The target is the death domain-containing protein of Oncorhynchus, possibly just one domain of it: MDSSMYLYDVPPVLMEKFCKIIDSGDDSLGWRGLAARIVPSWTEVRRAERLEAIGKSPTRELIWSWAQQNKTVGDLVKVLEDMAHGRLLVMS

The starting binder is a nanobody: DVQLQASGGGSVQAGGSLRLSCVASQNIFSGAILGWYRQVPGSQRERVALINEYHTGYAGSVEGRFTISRDNAKNSIYLQMNNLKPEDSAVYYCRARGVEEYWGQGTQVTVSS

Predicted starting complex, target first:
């Protein structure tokens, strides 16, 4: 998968698998960790919380909004690496 | 062997409307990202509008003026283009991206002042 691929071009099957993983993750490795890095305000976090409360995927909504800014797979990988590194530092 | 057929382009004065259609020869829309792109000669093809099972998304330059929709029974997607401007002139391509990627042949839209 090319790191320059726009997020809105990622095959839907792959994106849905990704969303399920993040939606089920711990706070720092889940959608809240993602939101902390890619959304500009608490208003967006509250919207994601409301979606979760009604059984919808917060990650799907966050990624779609971010993808509209022409973000790429490479952009997402950098965010995920930062989330993972933060978790490892806390655990050590 | 799967074909996307785009149609509905034409010439219109600024402020006018056009409706583009894209018909798939087989049912390929389930679980796919569907959309319209446009290209002016010498430039890269740019995203205009996308639709999937959950969302629609638009380029900022067309938001509020263009509406994407789908009709699964007809294997079709549409782009309603209102309040057209000369800068909307381009060849418009439909695209379906699921397991595989398909592009239509394009339909020309020309908007005159």
């Amino acid at each position: 998968m090319d790191s320059s691929m726009y997020l809105y071009d990622v095959p839907p099957v792959l994106m849905e698998k990704f969303c399920k993983i993040i939606d089920s993750g711990d706070d720092s490795l889940g959608w809240r960790g993602l939101a902390a890095r890619i959304v500009p305000s608490w208003t967006e976090v509250r919207r994601a919380e409301r979606l979760e409360a009604i059984g919808k995927s917060p990650t799907r909504e966050l990624i779609w909004s971010w993808a509209q800014q022409n973000k790429t797979v490479g952009d997402l990988v950098k965010v995920l690496e930062d989330m993972a590194h933060g978790r490892l530092l806390v655990m050590s | 062997d799967v074909q996307l057929q785009a149609s509905g382009g034409g010439s219109v004065q600024a402020g006018g409307s056009l409706r583009l259609s894209c018909v798939a020869s087989q049912n390929i829309f389930s679980g796919a990202i569907l959309g319209w792109y446009r290209q002016v000669p010498g430039s890269q093809r740019e995203r205009v509008a996308l639709i999937n099972e959950y969302h629609t998304g638009y380029a900022g330059s067309v938001e509020g003026r263009f509406t994407i929709s789908r009709d699964n029974a007809k294997n079709s997607i549409y782009l309603q283009m209102n309040n057209l401007k000369p800068e909307d002139s381009a060849v418009y391509y439909c695209r379906a991206r699921g397991v595989e990627e398909y592009w239509g042949q394009g339909t020309q839209v020309t908007v005159s002042s």

The site is largely helical. One stretch of the target supplies Tyr8, Asp9, Pro11, Pro12 and Val13, and another supplies Lys56, Arg60, Glu61, Trp64, Gln68 and Asn70. Residues are numbered sequentially along each chain, not by an antibody scheme.

At the start, the binder's CDR2 (Leu50, Tyr54, His55, Thr56) gathers around target Trp64 and Arg60. Ile33 of CDR1 and Arg97 of CDR3 meet the target's prolines, while binder Tyr37 and Arg95 engage target Asp9. Framework Arg47 reaches target Tyr8 and Gln68.

All structures and changes in binding here come from calculation, not experiment. Each round makes replacements in the template, the best binder so far.

Q: What does Y54A do in CDR2?

A: Predicted affinity falls. Binder Tyr54 rests against target Arg60, and with alanine there the complex cannot be placed reliably. The ring probably supplies packing that a methyl group cannot.

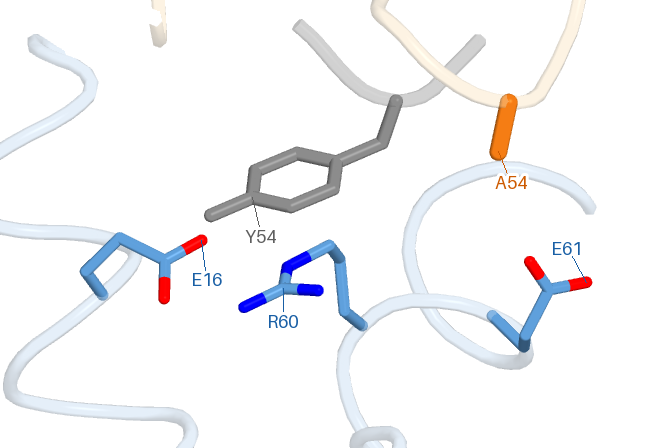
Y54A near target Glu16, Arg60 and Glu61, with the old side chain gray, the new one orange and target residues blue. Throughout, dashed lines are the polar contacts of just the one model drawn; the description keeps to bonds found in a majority of the models.

Q: How does G57F+R95M, in CDR2 and CDR3, fare?

A: It scores far below the template. Binder Gly57 only grazes target Trp64 and Gln68, while Arg95 forms a salt bridge with target Asp9. The variant has no dependable pose, so crowding by phenylalanine and loss of the charge pair both remain possible causes.

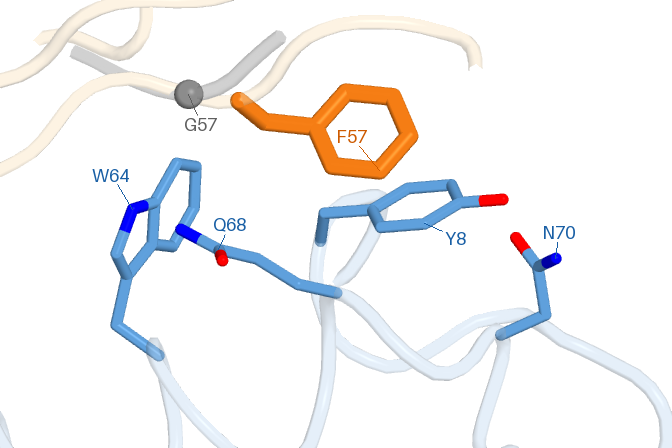
G57F beside target Tyr8, Trp64, Gln68 and Asn70.

Q: What follows from L50R+G57N, both in CDR2?

A: The calculation strongly disfavors it. Binder Leu50 lies against target Tyr8 and Trp64, with Gly57 at the edge of that patch. A charged arginine may suit the spot poorly, but the binding geometry is uncertain and the asparagine could also contribute.

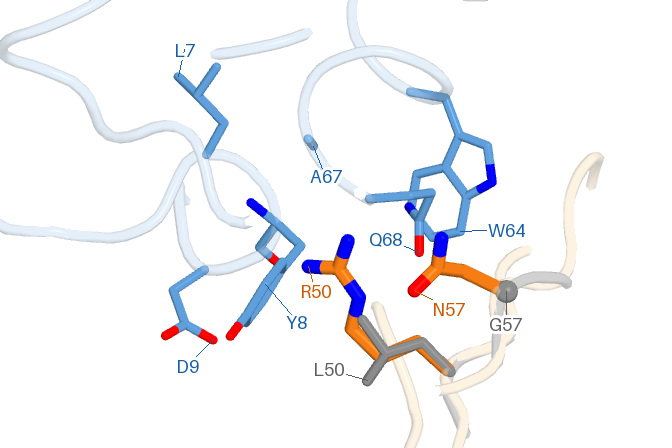
L50R+G57N overlaid on the template's pose, near target Tyr8, Trp64 and Gln68.

Q: And L50S+R95D?

A: This pair ranks far worse, with no trustworthy model of the complex. Serine offers little surface to the target's aromatic rings, and aspartate puts a negative charge where the binder had a positive partner for target Asp9. Either could be costly.

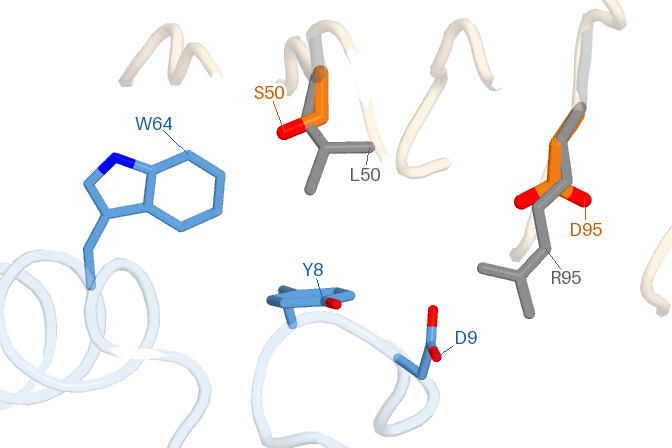
L50S+R95D overlaid on the template's pose, with target Tyr8, Asp9 and Trp64.

Q: What happens with G98L in CDR3?

A: Predicted affinity rises, and this becomes the template. Binder Gly98 brushes target Pro12, yet leucine finds no lasting contact. Elsewhere, binder Ile33 gains packing on target Asp9, Tyr37 loses its hydrogen bond to that residue, and Arg97 leaves target Pro11. These shifts do not clearly explain the gain.

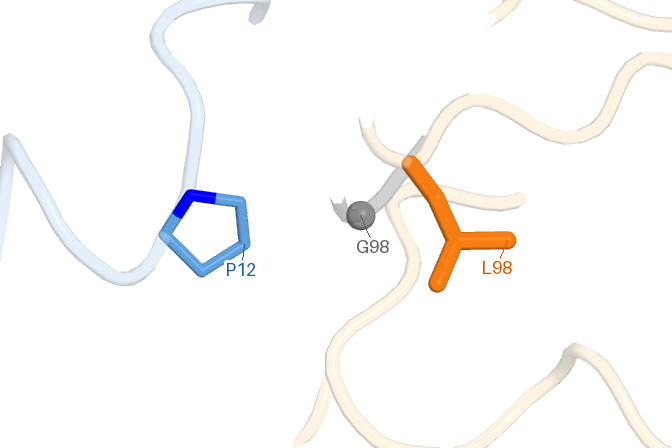
G98L next to target Pro12.

Q: Where does Y54S+R95L land?

A: It scores below the new template. The binder gives up Tyr54's packing on target Arg60 and Arg95's salt bridge to target Asp9, and neither new side chain holds a contact. Gains elsewhere, including binder Asn52 against target Trp64, apparently do not compensate.

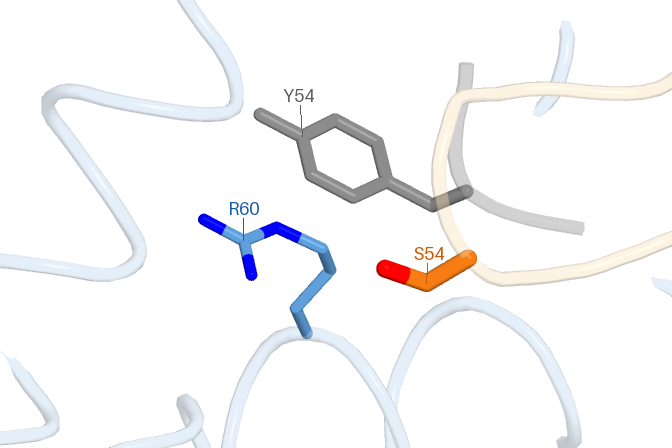
Y54S beside target Arg60.

Q: What is the effect of N52F+E53D in CDR2?

A: The variant is predicted to bind much more tightly, and both replacements are carried forward. Binder Asn52 hardly reaches target Trp64, whereas Phe52 nestles against target Pro12, Arg60 and Trp64. Binder Glu53 has no stable partner, but the shorter Asp53 packs against target Arg60 and forms a salt bridge with it. Binder Tyr54 shifts from there to target Lys56. A ring filling the space beside a charge pair plausibly explains the gain, though this round cannot divide the credit.

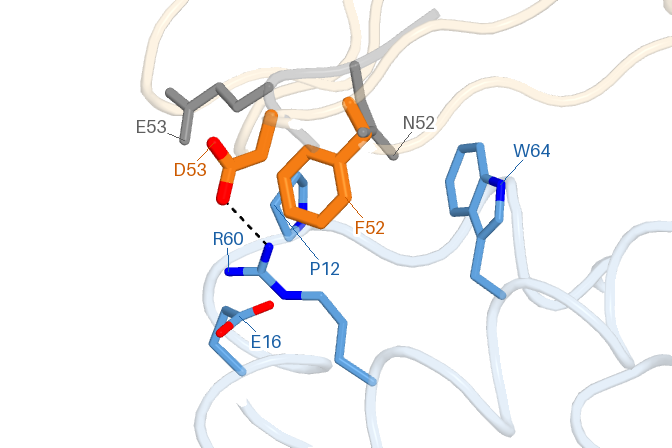
N52F+E53D among target Pro12, Glu16, Arg60 and Trp64.

Q: How does F52L+V99I, in CDR2 and CDR3, compare?

A: Predicted affinity falls sharply. Binder Leu52 keeps target Trp64 but misses Pro12 and Arg60, suggesting that it cannot span the site as the ring does. Binder residue 99 stays marginal as valine or isoleucine, although its share of the loss is unknown.

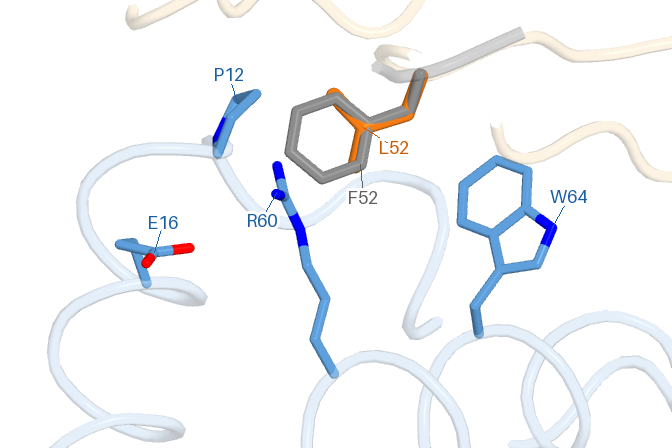
F52L facing target Pro12, Arg60 and Trp64.

Q: What about H55I in CDR2?

A: It ranks far worse. Like histidine, isoleucine contacts target Arg60, Glu61 and Trp64. Binder Asp53 loses its packing on target Arg60, while Phe52 picks up target Glu16. The contacts explain little of so large a drop; histidine's flat, polar ring may fit these charged neighbors better.

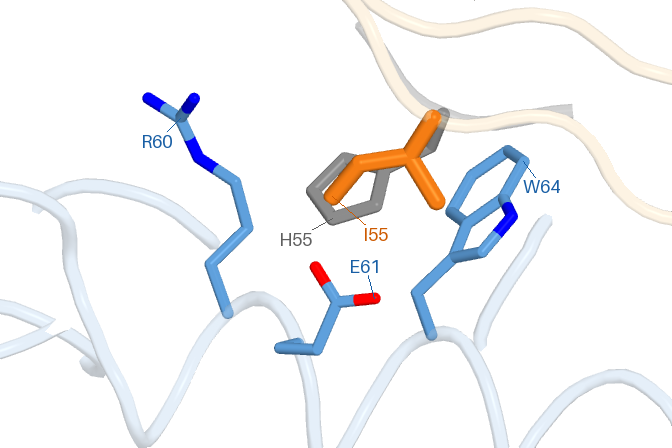
H55I with target Arg60, Glu61 and Trp64.

Q: What does D53Y bring?

A: The design scores far below the template. Tyrosine still leans on target Arg60 but cannot form the salt bridge, and binder Tyr54 and His55 lose contact with target Lys56 and Arg60, respectively. Since glutamate made no lasting contact here, the position seems to need both aspartate's charge and its short reach.

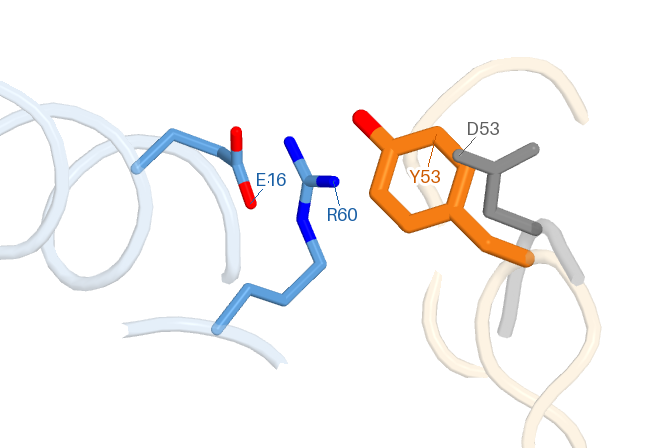
D53Y near target Glu16 and Arg60.

Q: How is L50N+L98F judged?

A: It is heavily disfavored by the calculation. Binder Asn50 retains target Trp64 but loses Tyr8, and binder Arg47 drops hydrogen bonds to target Asn70 and the Gln68 backbone. Binder residue 98 only skims the target's prolines either way. That points toward position 50 without isolating it.

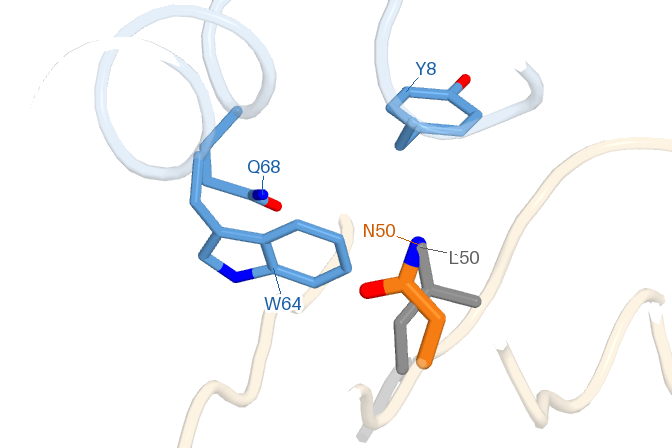
L50N beside target Tyr8, Trp64 and Gln68.

Q: What comes of I33Y+R97D, in CDR1 and CDR3?

A: Binding is predicted to be much weaker. In the template, Ile33 sits on target Pro12, while Arg97 touches target Pro11 and hydrogen-bonds to the Asp9 backbone. The variant settles into no reliable arrangement. Tyrosine may be too bulky, or the new aspartate may repel target Asp9.

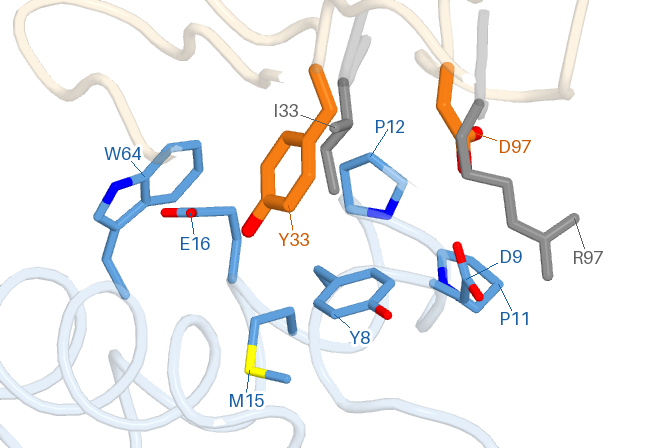
I33Y+R97D around target Asp9, Pro11, Pro12 and Trp64.

Q: And I33T+F52D?

A: Predicted affinity falls steeply. Binder Thr33 scarcely reaches target Pro12, and Asp52 trades the ring's packing for a glancing touch on target Trp64. Binder Asp53 also loses its salt bridge with target Arg60. Smaller, polar side chains appear to leave this nonpolar patch poorly covered.

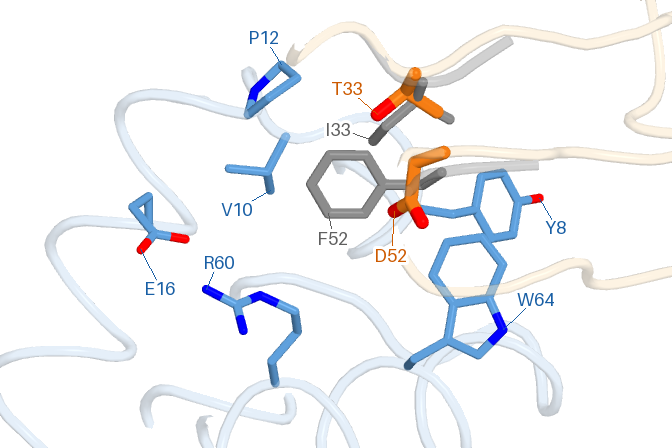
I33T+F52D with target Tyr8, Pro12, Arg60 and Trp64.

Q: What does V99G change?

A: The design ranks worse. Binder Val99 lightly touches target Pro11 and Val13, and glycine keeps only the former. Binder His55 gains a hydrogen bond to target Arg60, so the contacts give no clear reason; a more flexible CDR3 is one possibility.

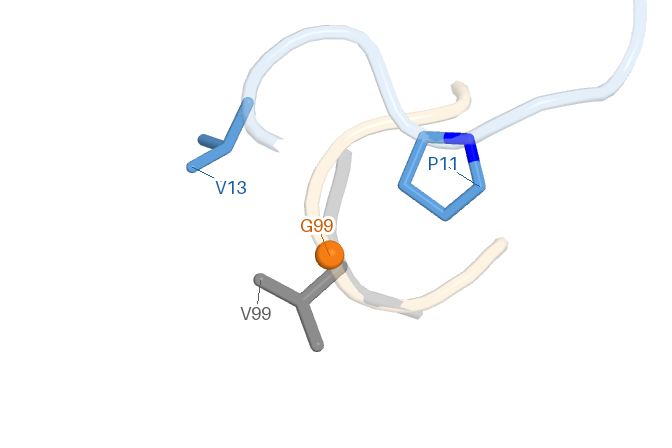
V99G near target Pro11 and Val13.

Q: How does G31W+L50I, in CDR1 and CDR2, turn out?

A: It scores far below the template. Binder Trp31, like glycine, merely grazes target Pro12, and Ile50 still meets target Tyr8 and Trp64. However, binder Arg47 exchanges its hydrogen bonds to target Gln68 for one to Tyr8. Isoleucine's different branching may disturb this corner, though tryptophan's bulk could matter too.

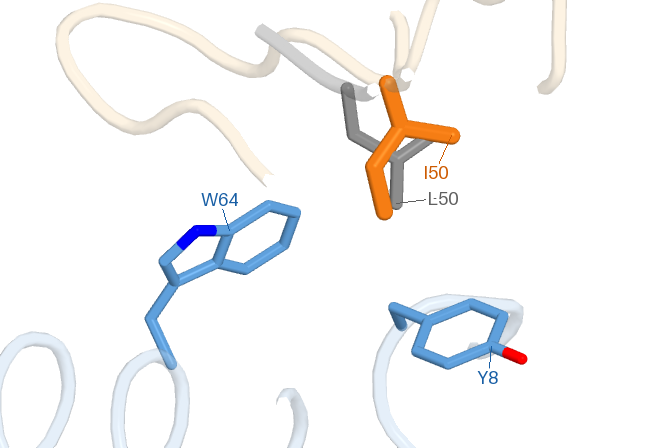
L50I against target Tyr8 and Trp64.

Q: What results from R97L+V99Y in CDR3?

A: The calculation favors it, and it becomes the template. Binder Leu97 gives up arginine's hydrogen bond to the target backbone but lies across target Asp9, Pro11 and Pro12. Binder Tyr99 packs against target Val13, which valine only brushed, and Leu98 now joins it. Broader nonpolar coverage probably accounts for the gain, which belongs to the pair.

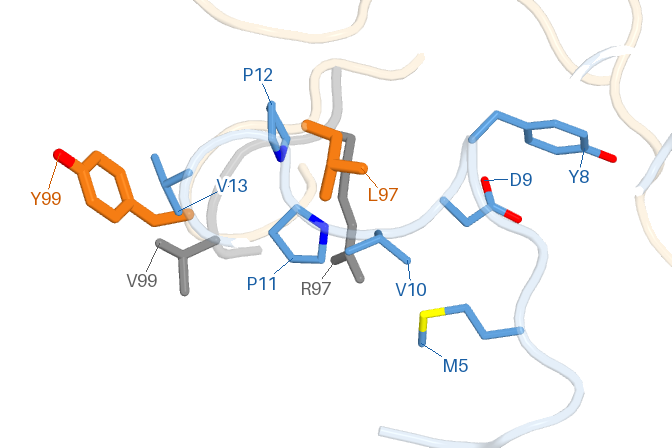
R97L+V99Y along target Asp9, Pro11, Pro12 and Val13.

Q: What does F52N do?

A: The variant is predicted to bind more weakly. Asparagine keeps target Trp64 but loses Pro12 and Arg60, and binder Asp53 loses its salt bridge. Phenylalanine thus contributes in its own right, perhaps partly by positioning target Arg60. The drop is milder than with F52L+V99I on the earlier template, so hydrophobicity alone may not be what counts.

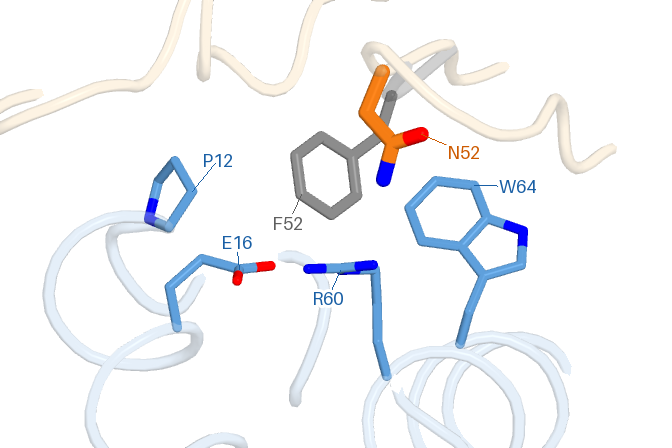
F52N among target Pro12, Glu16, Arg60 and Trp64.

The best design carries N52F+E53D+R97L+G98L+V99Y, ranks far better than the start and has a confidently predicted interface: DVQLQASGGGSVQAGGSLRLSCVASQNIFSGAILGWYRQVPGSQRERVALIFDYHTGYAGSVEGRFTISRDNAKNSIYLQMNNLKPEDSAVYYCRALLYEEYWGQGTQVTVSS

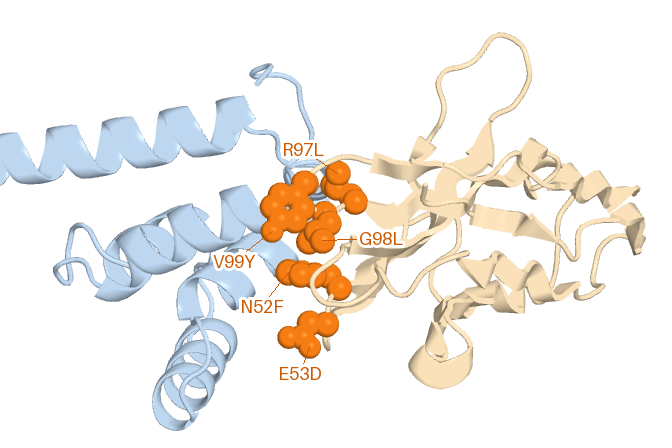
The final complex, with the target pale blue, the binder pale orange and side chains that differ from the start as orange spheres.

The predictions favor a binder that covers the target's Tyr8, Pro12 and Trp64 with closely fitting nonpolar side chains: isoleucine at 33, leucine at 50 and a phenylalanine ring at 52. Around these, they favor a short acid at 53 for target Arg60, tyrosine at 54, and histidine at 55 against target Arg60, Glu61 and Trp64. In CDR3, leucines at 97 and 98 and tyrosine at 99 together cover the target from Asp9 to Val13. The best design also retains binder Tyr37 and Arg95 as partners for target Asp9, and binder Arg47 for target Gln68 and Asn70.

The calculation disfavors losing the ring at binder position 52 or 54, the acid at 53 or the side chain at 99. Variants with a polar residue at 50 or without Arg95 also rank worse, though always alongside another replacement. Added hydrophobicity is not enough: H55I and D53Y both still touch the target, yet both sharply lower predicted affinity.